The target is a bacterial anti-sigma factor antagonist.

Target sequence: MKVDVRHVDDVIIVDLEGRLVMGVGDELLREVMNELIAEDWKKILLNLRKVTIIDSSGIGEVVSSWKLGRRFGASVKLLRPAPQVQRTLRLTQLLPLLEVFDEEAEAVASFESD

Starting antibody Fv, numbered sequentially along each chain: VH: QVQLQESGPGLVKPSETLSLTCTVSGGSISSRLYSWGWIRQPPGKGLEWIGSITSSGRTSYNPSLKSRVTISVDTSKNQFSLKMNSMTAADTAVYYCARENRNLDGGRITLRQPPLDYWGQGTLVTVSS VL: QSALTQPPSVSGAPGQRVAISCTGSSANIGGFQGFHWYQQLPRTAPKLLIYGNDKRPSGVPDRFSGSQSGTSASLVITGLQPEDEADYFCQSYDYSLKAAVFGTGTKVTVL

A model of the two together, with the target as the first chain:
Amino acid sequence: MKVDVRHVDDVIIVDLEGRLVMGVGDELLREVMNELIAEDWKKILLNLRKVTIIDSSGIGEVVSSWKLGRRFGASVKLLRPAPQVQRTLRLTQLLPLLEVFDEEAEAVASFESD
Amino acid sequence: QVQLQESGPGLVKPSETLSLTCTVSGGSISSRLYSWGWIRQPPGKGLEWIGSITSSGRTSYNPSLKSRVTISVDTSKNQFSLKMNSMTAADTAVYYCARENRNLDGGRITLRQPPLDYWGQGTLVTVSS
Amino acid sequence: QSALTQPPSVSGAPGQRVAISCTGSSANIGGFQGFHWYQQLPRTAPKLLIYGNDKRPSGVPDRFSGSQSGTSASLVITGLQPEDEADYFCQSYDYSLKAAVFGTGTKVTVL
């Protein structure tokens, strides 16, 4: 899995590309999220658009990232993945708990109303 | 234009504590886009990263020095500081402060090892009895 | 033993090309943020020369270029000039130490 970190104003955008699965993708996401929370970033957008495959460990790490944010006063939101990955996320009954957006500009703007 | 200036004693006795301060001018220390580092260079030798601090006070230290080092920040004075306990002759070096720029590309954030884009002129610290 | 090893010295005549290697000692060296390079002229503080493997800050001539291969990096100077005579240090991250690390340094001599 490939990760890139960028920002728009005070919103951090984590671009994820490839396989968000046990052993590599989940550990890398955990590491990045721990670093962002330690640096006191409060507005974090996980970009799942280029995630090609996600397994239960990857889903668990997305949920853990959101929970970690809530614990430390950070808002964690998602850019919607490809349809095949989105179907896997829906089966976990976790989408109602997470704010998911289709467009980056809309997601970034949403942090102002928090 | 950002400038960094080290200040502190040039001579320290063995077993004493070194205390250095870096004053930042021409820019604010308070941004989350920067962290503030200390680096040393023994005469005729290479560079050694000592540690860094964010404006919120989060520190990272070189593990080989961590037991003896404290880095602190005072955002009201636009300063950050280094204390190093139990100084020995092996600690004789030029000490630099520097800015770690997490956002040198303007849109991208460097989470680990940000480039050191501004350096102080350095201050020689000699440990001698 | 240093985590990043550089040759102690390299030399070249004016106008020539020199290359400086920066070799990581383990798979824990490097990161997704890459390698940085610093130039240290005699009796001066280091100056950022290359960041993120291959990017030049404003004011650095395009005869300086960098690249990464695995846990190693290279700095290339083309059209070597007398003012390039300096010490050059690479920098990266050691994931096992969770610390920034500098290379051992390379002295460039212009003949």

All structures and outcomes here are computed predictions, and nothing has been measured in a lab.

The first variant, VH R32→N/R58→V, is expected to be a weaker binder than the start. It removes positive charges from CDR-H1 and CDR-H2. Neither design can be placed reliably on the target, so contacts cannot explain the difference. The starting sequence remains the working design.

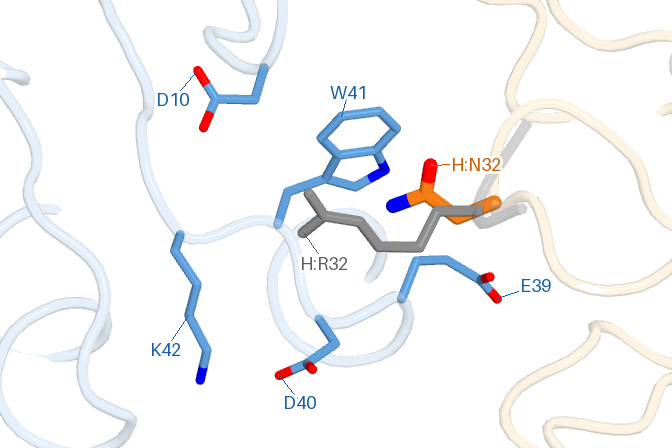
VH R32→N, with the old side chain in gray, the new one in orange, and target residues including E39, D40 and W41 in blue. Throughout, dashed lines are the polar contacts of just the one model drawn; the description keeps to bonds found in a majority of the models.

With VH L33→P/VL Y95→S, the modelled interaction stays about the same. Proline restricts the CDR-H1 backbone and serine replaces an aromatic ring in CDR-L3, but the antibody's placement is still uncertain. Neither swap is kept.

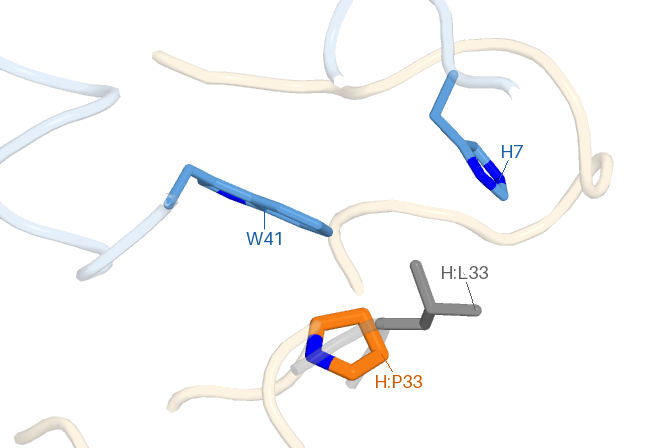
VH L33→P with target H7 and W41.

VH G107→N/VL L97→E makes the modelled interaction stronger, and a defined binding arrangement appears. In CDR-H3, VH N107 forms a backbone-to-backbone hydrogen bond with H7 on a target strand, while VL E97 in CDR-L3 makes no lasting contact. Asparagine is less flexible than glycine and may steady the loop, although the effects of the swaps cannot be separated. Both enter the working design.

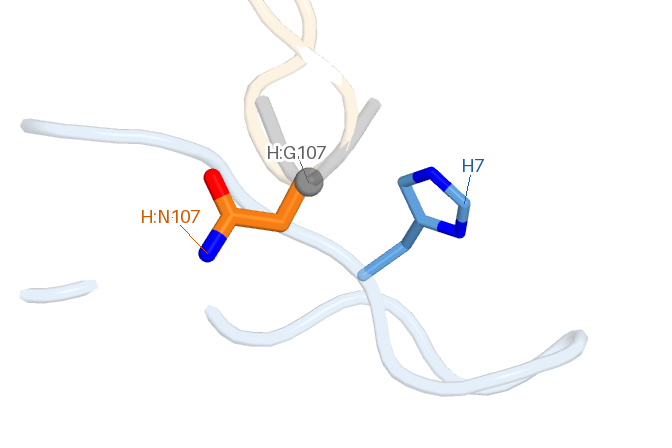
VH G107→N with target H7.

The variant VH N107→P/L111→F is expected to be a weaker binder, and its placement becomes uncertain. Proline lacks a backbone NH and could disrupt the pairing with target H7. Further along CDR-H3, VH L111 had rested against target helix residues V32 and E35, where phenylalanine may be too bulky. Both swaps are dropped.

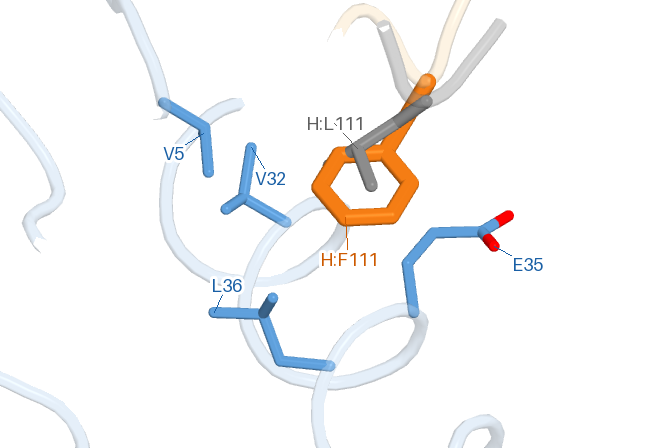
VH L111→F with target V5, V32, E35 and L36.

The modelled interaction gets much weaker with VH R32→S/I109→D. In the working design, VH R32 hydrogen-bonds to the backbone of target D40 and lies against W41. VH I109, in CDR-H3, pairs its backbone with target V5 and contacts V5 and H7. The variant has no reliable placement and is discarded. Aspartate plausibly suits this largely nonpolar spot poorly, and serine lacks arginine's reach.

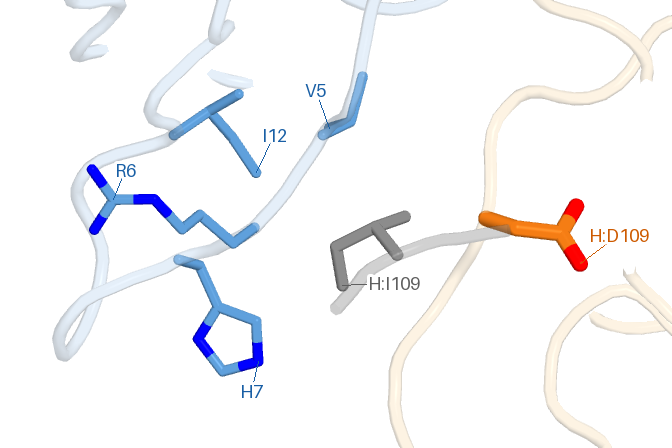
VH I109→D with target V5, R6, H7 and I12.

VH R32→E/L111→Y is expected to be a much weaker binder. With no dependable structure for it, only the old contacts offer clues. Glutamate brings negative charge near target D40, and tyrosine puts a large, polar-tipped ring where leucine met target V32 and E35. Either could be responsible, and the working design stands.

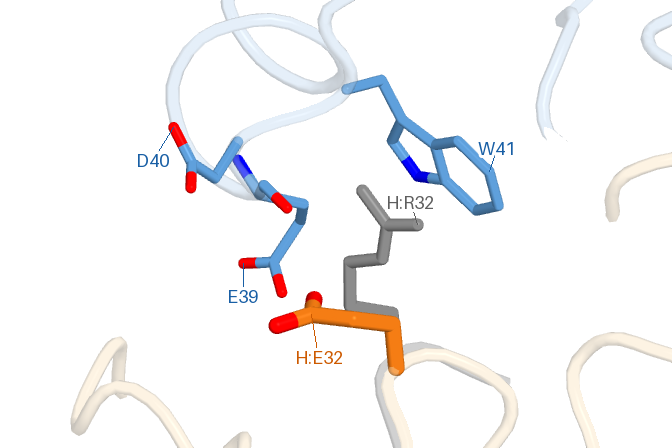
VH R32→E, overlaid on the earlier design's pose, with target E39, D40 and W41.

With VH I109→L/R112→F, both in CDR-H3, the modelled interaction gets much stronger. VH L109 retains the backbone bond to target V5 and the packing against V5 and H7, and now also reaches W41. VH F112 trades arginine's salt bridge with target E31 for packing along E31, V32 and E35. Elsewhere, VL Y95 gains contact with target E27 and L28, including a hydrogen bond to the E27 backbone, while VH R102 loses a salt bridge to target E39. Better nonpolar coverage seems to outweigh the lost charge pairs. Both swaps are carried forward.

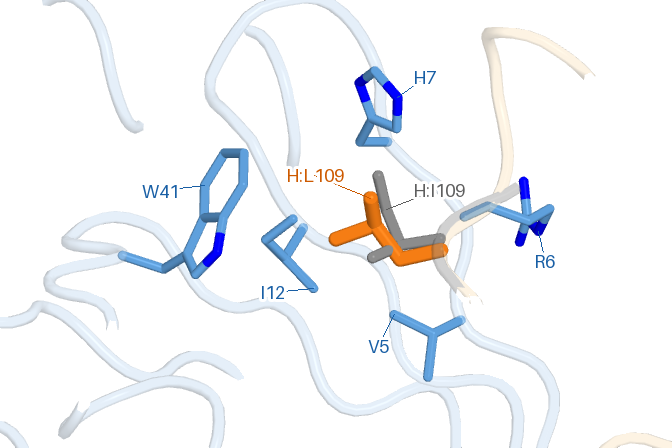
VH I109→L with target V5, H7, I12 and W41.

VH R108→G/VL F32→P weakens the modelled interaction. VH R108 in CDR-H3 had formed a salt bridge with target D4 and leaned on R6, whereas glycine only grazes that strand. VL F32 in CDR-L1 had covered target L28 and V32, whereas proline merely brushes V3. VL Y95 also loses target E27 and L28. Both swaps appear to remove useful side chains, and neither is kept.

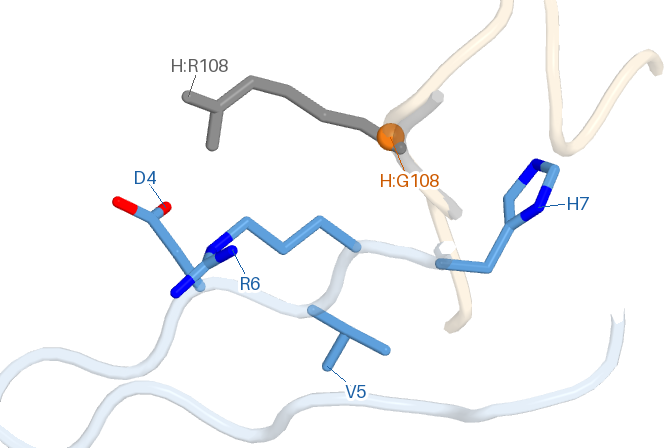
VH R108→G with target D4, V5, R6 and H7.

A weaker binder is expected from VH L111→W/VL F32→L. Tryptophan keeps leucine's contacts with target V5, E35 and L36 and adds a hydrogen bond to E35, while VL L32 still meets target L28. However, both positions lose target V32. Nearby, VH G106, L109 and F112 lose contacts with target H7, W41 and E31, respectively, suggesting that the larger ring displaces CDR-H3. The working design is unchanged.

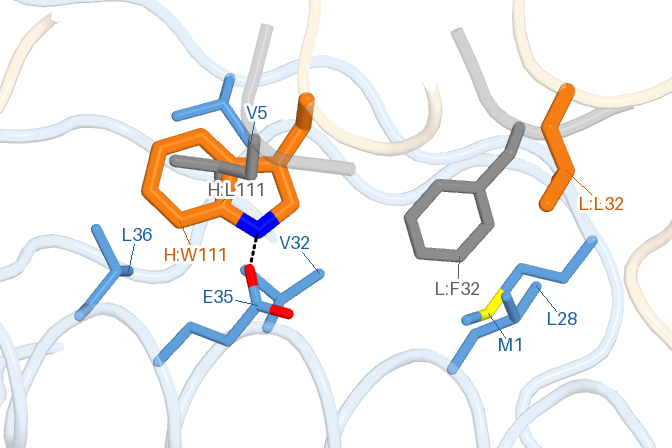
VH L111→W/VL F32→L with target V5, L28, V32, E35 and L36.

For VH L111→Y/F112→M, the modelled interaction gets much weaker. Tyrosine gains a hydrogen bond to target W41 but gives up V32. Methionine holds only target E31, letting go of V32 and E35, and VL Y95 loses its contact with E31. The new hydrogen bond apparently cannot make up for poorer packing on the helix, and the variant is set aside.

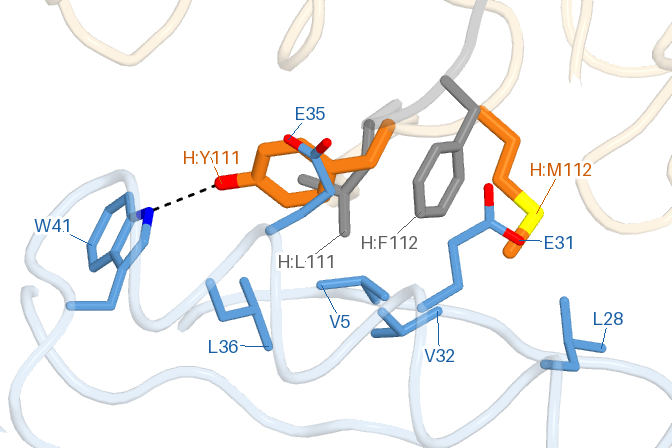
VH L111→Y/F112→M with target V5, E31, V32, E35, L36 and W41.

The variant VH L33→Y/R102→K is expected to be a stronger binder. In CDR-H1, leucine had only skimmed target W41, while tyrosine settles against it. In CDR-H3, lysine preserves the salt bridge to target E35. Aromatic packing is a plausible source of the gain, though it is not tested alone, and the gain comes despite VL Y95 losing target E27 and L28. Both swaps join the working design.

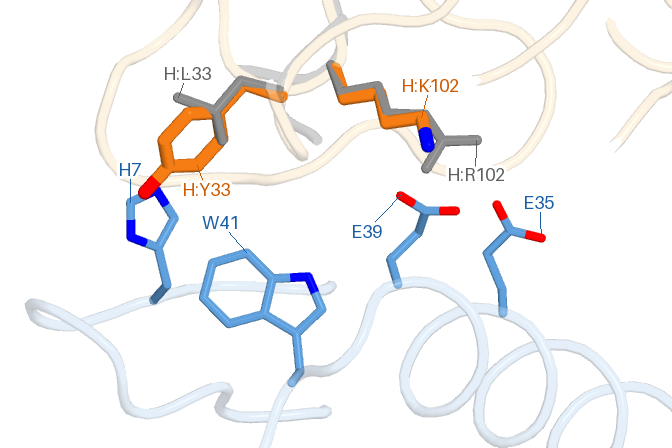
VH L33→Y/R102→K with target H7, E35, E39 and W41.

VH N107→G/L109→I restores two starting residues, and the modelled interaction gets weaker. Their backbone bonds to target H7 and V5 survive, so the H7 pairing does not require asparagine. Isoleucine, however, no longer reaches target W41. VH R32 also loses its bond to target D40, and VH N103 its packing against H7. Side-chain branching and loop flexibility may both matter. The working design retains VH N107 and L109.

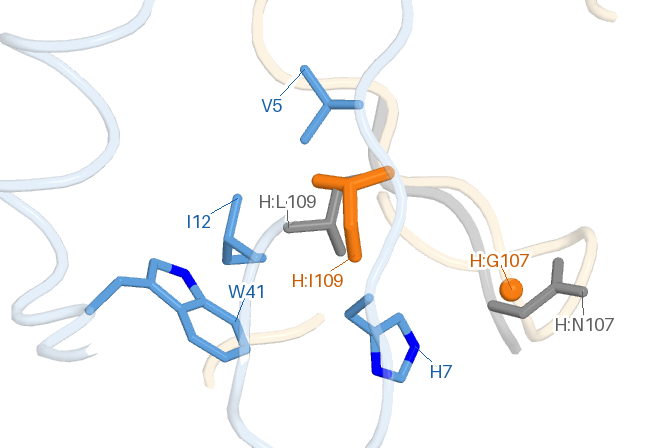
VH N107→G/L109→I with target V5, H7, I12 and W41.

With VH S56→K/F112→R, the antibody is expected to be a weaker binder. Lysine in CDR-H2 makes fuller contact with target E39 than serine did. Arginine forms salt bridges with target E31 and E35 in place of phenylalanine's packing against E31 and V32. Meanwhile, packing is lost between VH R58 and target E39, and between VH L111 and target L36. The added charges seem not to repay these losses, and neither swap is adopted.

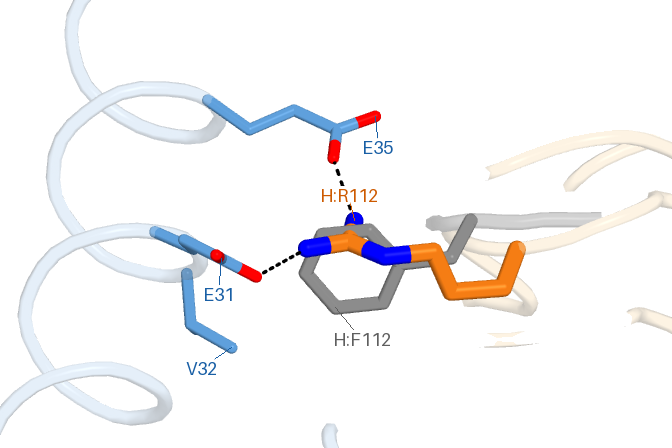
VH F112→R with target E31, V32 and E35.

The modelled interaction gets weaker with VH T54→V/F112→R. Arginine again bridges to target E31 and E35. In CDR-H2, valine scarcely reaches target E39, which threonine had rested against, and VH R58 loses its packing there too. New contacts from VH L111 to target V32 and from VL Y95 to target L28 do not rescue the variant, which is dropped. Both returns to arginine point toward phenylalanine at VH 112, although each includes another swap.

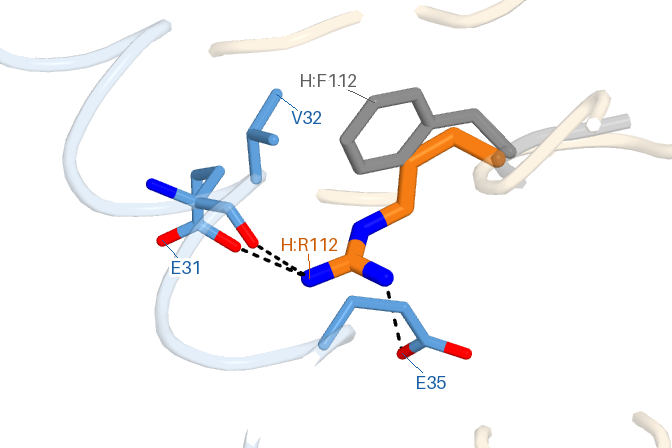
VH F112→R in this variant, with target E31, V32 and E35.

The best design overall carries VH L33→Y/R102→K/G107→N/I109→L/R112→F and VL L97→E. It is expected to be a much stronger binder than the start, and its interface is predicted with confidence.

Its sequence: VH: QVQLQESGPGLVKPSETLSLTCTVSGGSISSRYYSWGWIRQPPGKGLEWIGSITSSGRTSYNPSLKSRVTISVDTSKNQFSLKMNSMTAADTAVYYCARENKNLDGNRLTLFQPPLDYWGQGTLVTVSS VL: QSALTQPPSVSGAPGQRVAISCTGSSANIGGFQGFHWYQQLPRTAPKLLIYGNDKRPSGVPDRFSGSQSGTSASLVITGLQPEDEADYFCQSYDYSEKAAVFGTGTKVTVL

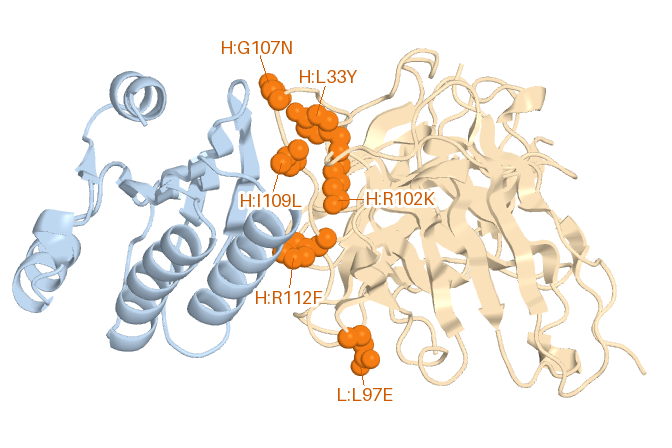
The whole final complex, with the target in pale blue, the binder in pale orange and side chains that differ from the start as orange spheres.

Against this target, the predictions favor a CDR-H3 that pairs with the strand and covers the neighboring helix. The backbones of VH N107 and L109 bond to target H7 and V5, while positively charged VH R108 meets D4. Leucine is preferred at VH 109, where it reaches target W41, and at VH 111, against V5, E35 and L36. Aromatic rings appear to suit VH 112 over target E31 and V32, VH 33 against W41, and VL 32 against L28.

Around this core, the favored design meets acidic residues with positive ones: VH R58 with target E35 and E39, VH K102 with E35, and VL K98 with E31. VH R32 adds a hydrogen bond to the backbone of target D40.

Because the swaps come in pairs, each individual preference is an inference. With that caution, the predictions favor avoiding proline at VH 107, glycine at VH 108, aspartate at VH 109 and aromatic bulk at VH 111. They also argue against replacing VH R32 or VL F32, and against trading the ring at VH 112 for salt bridges.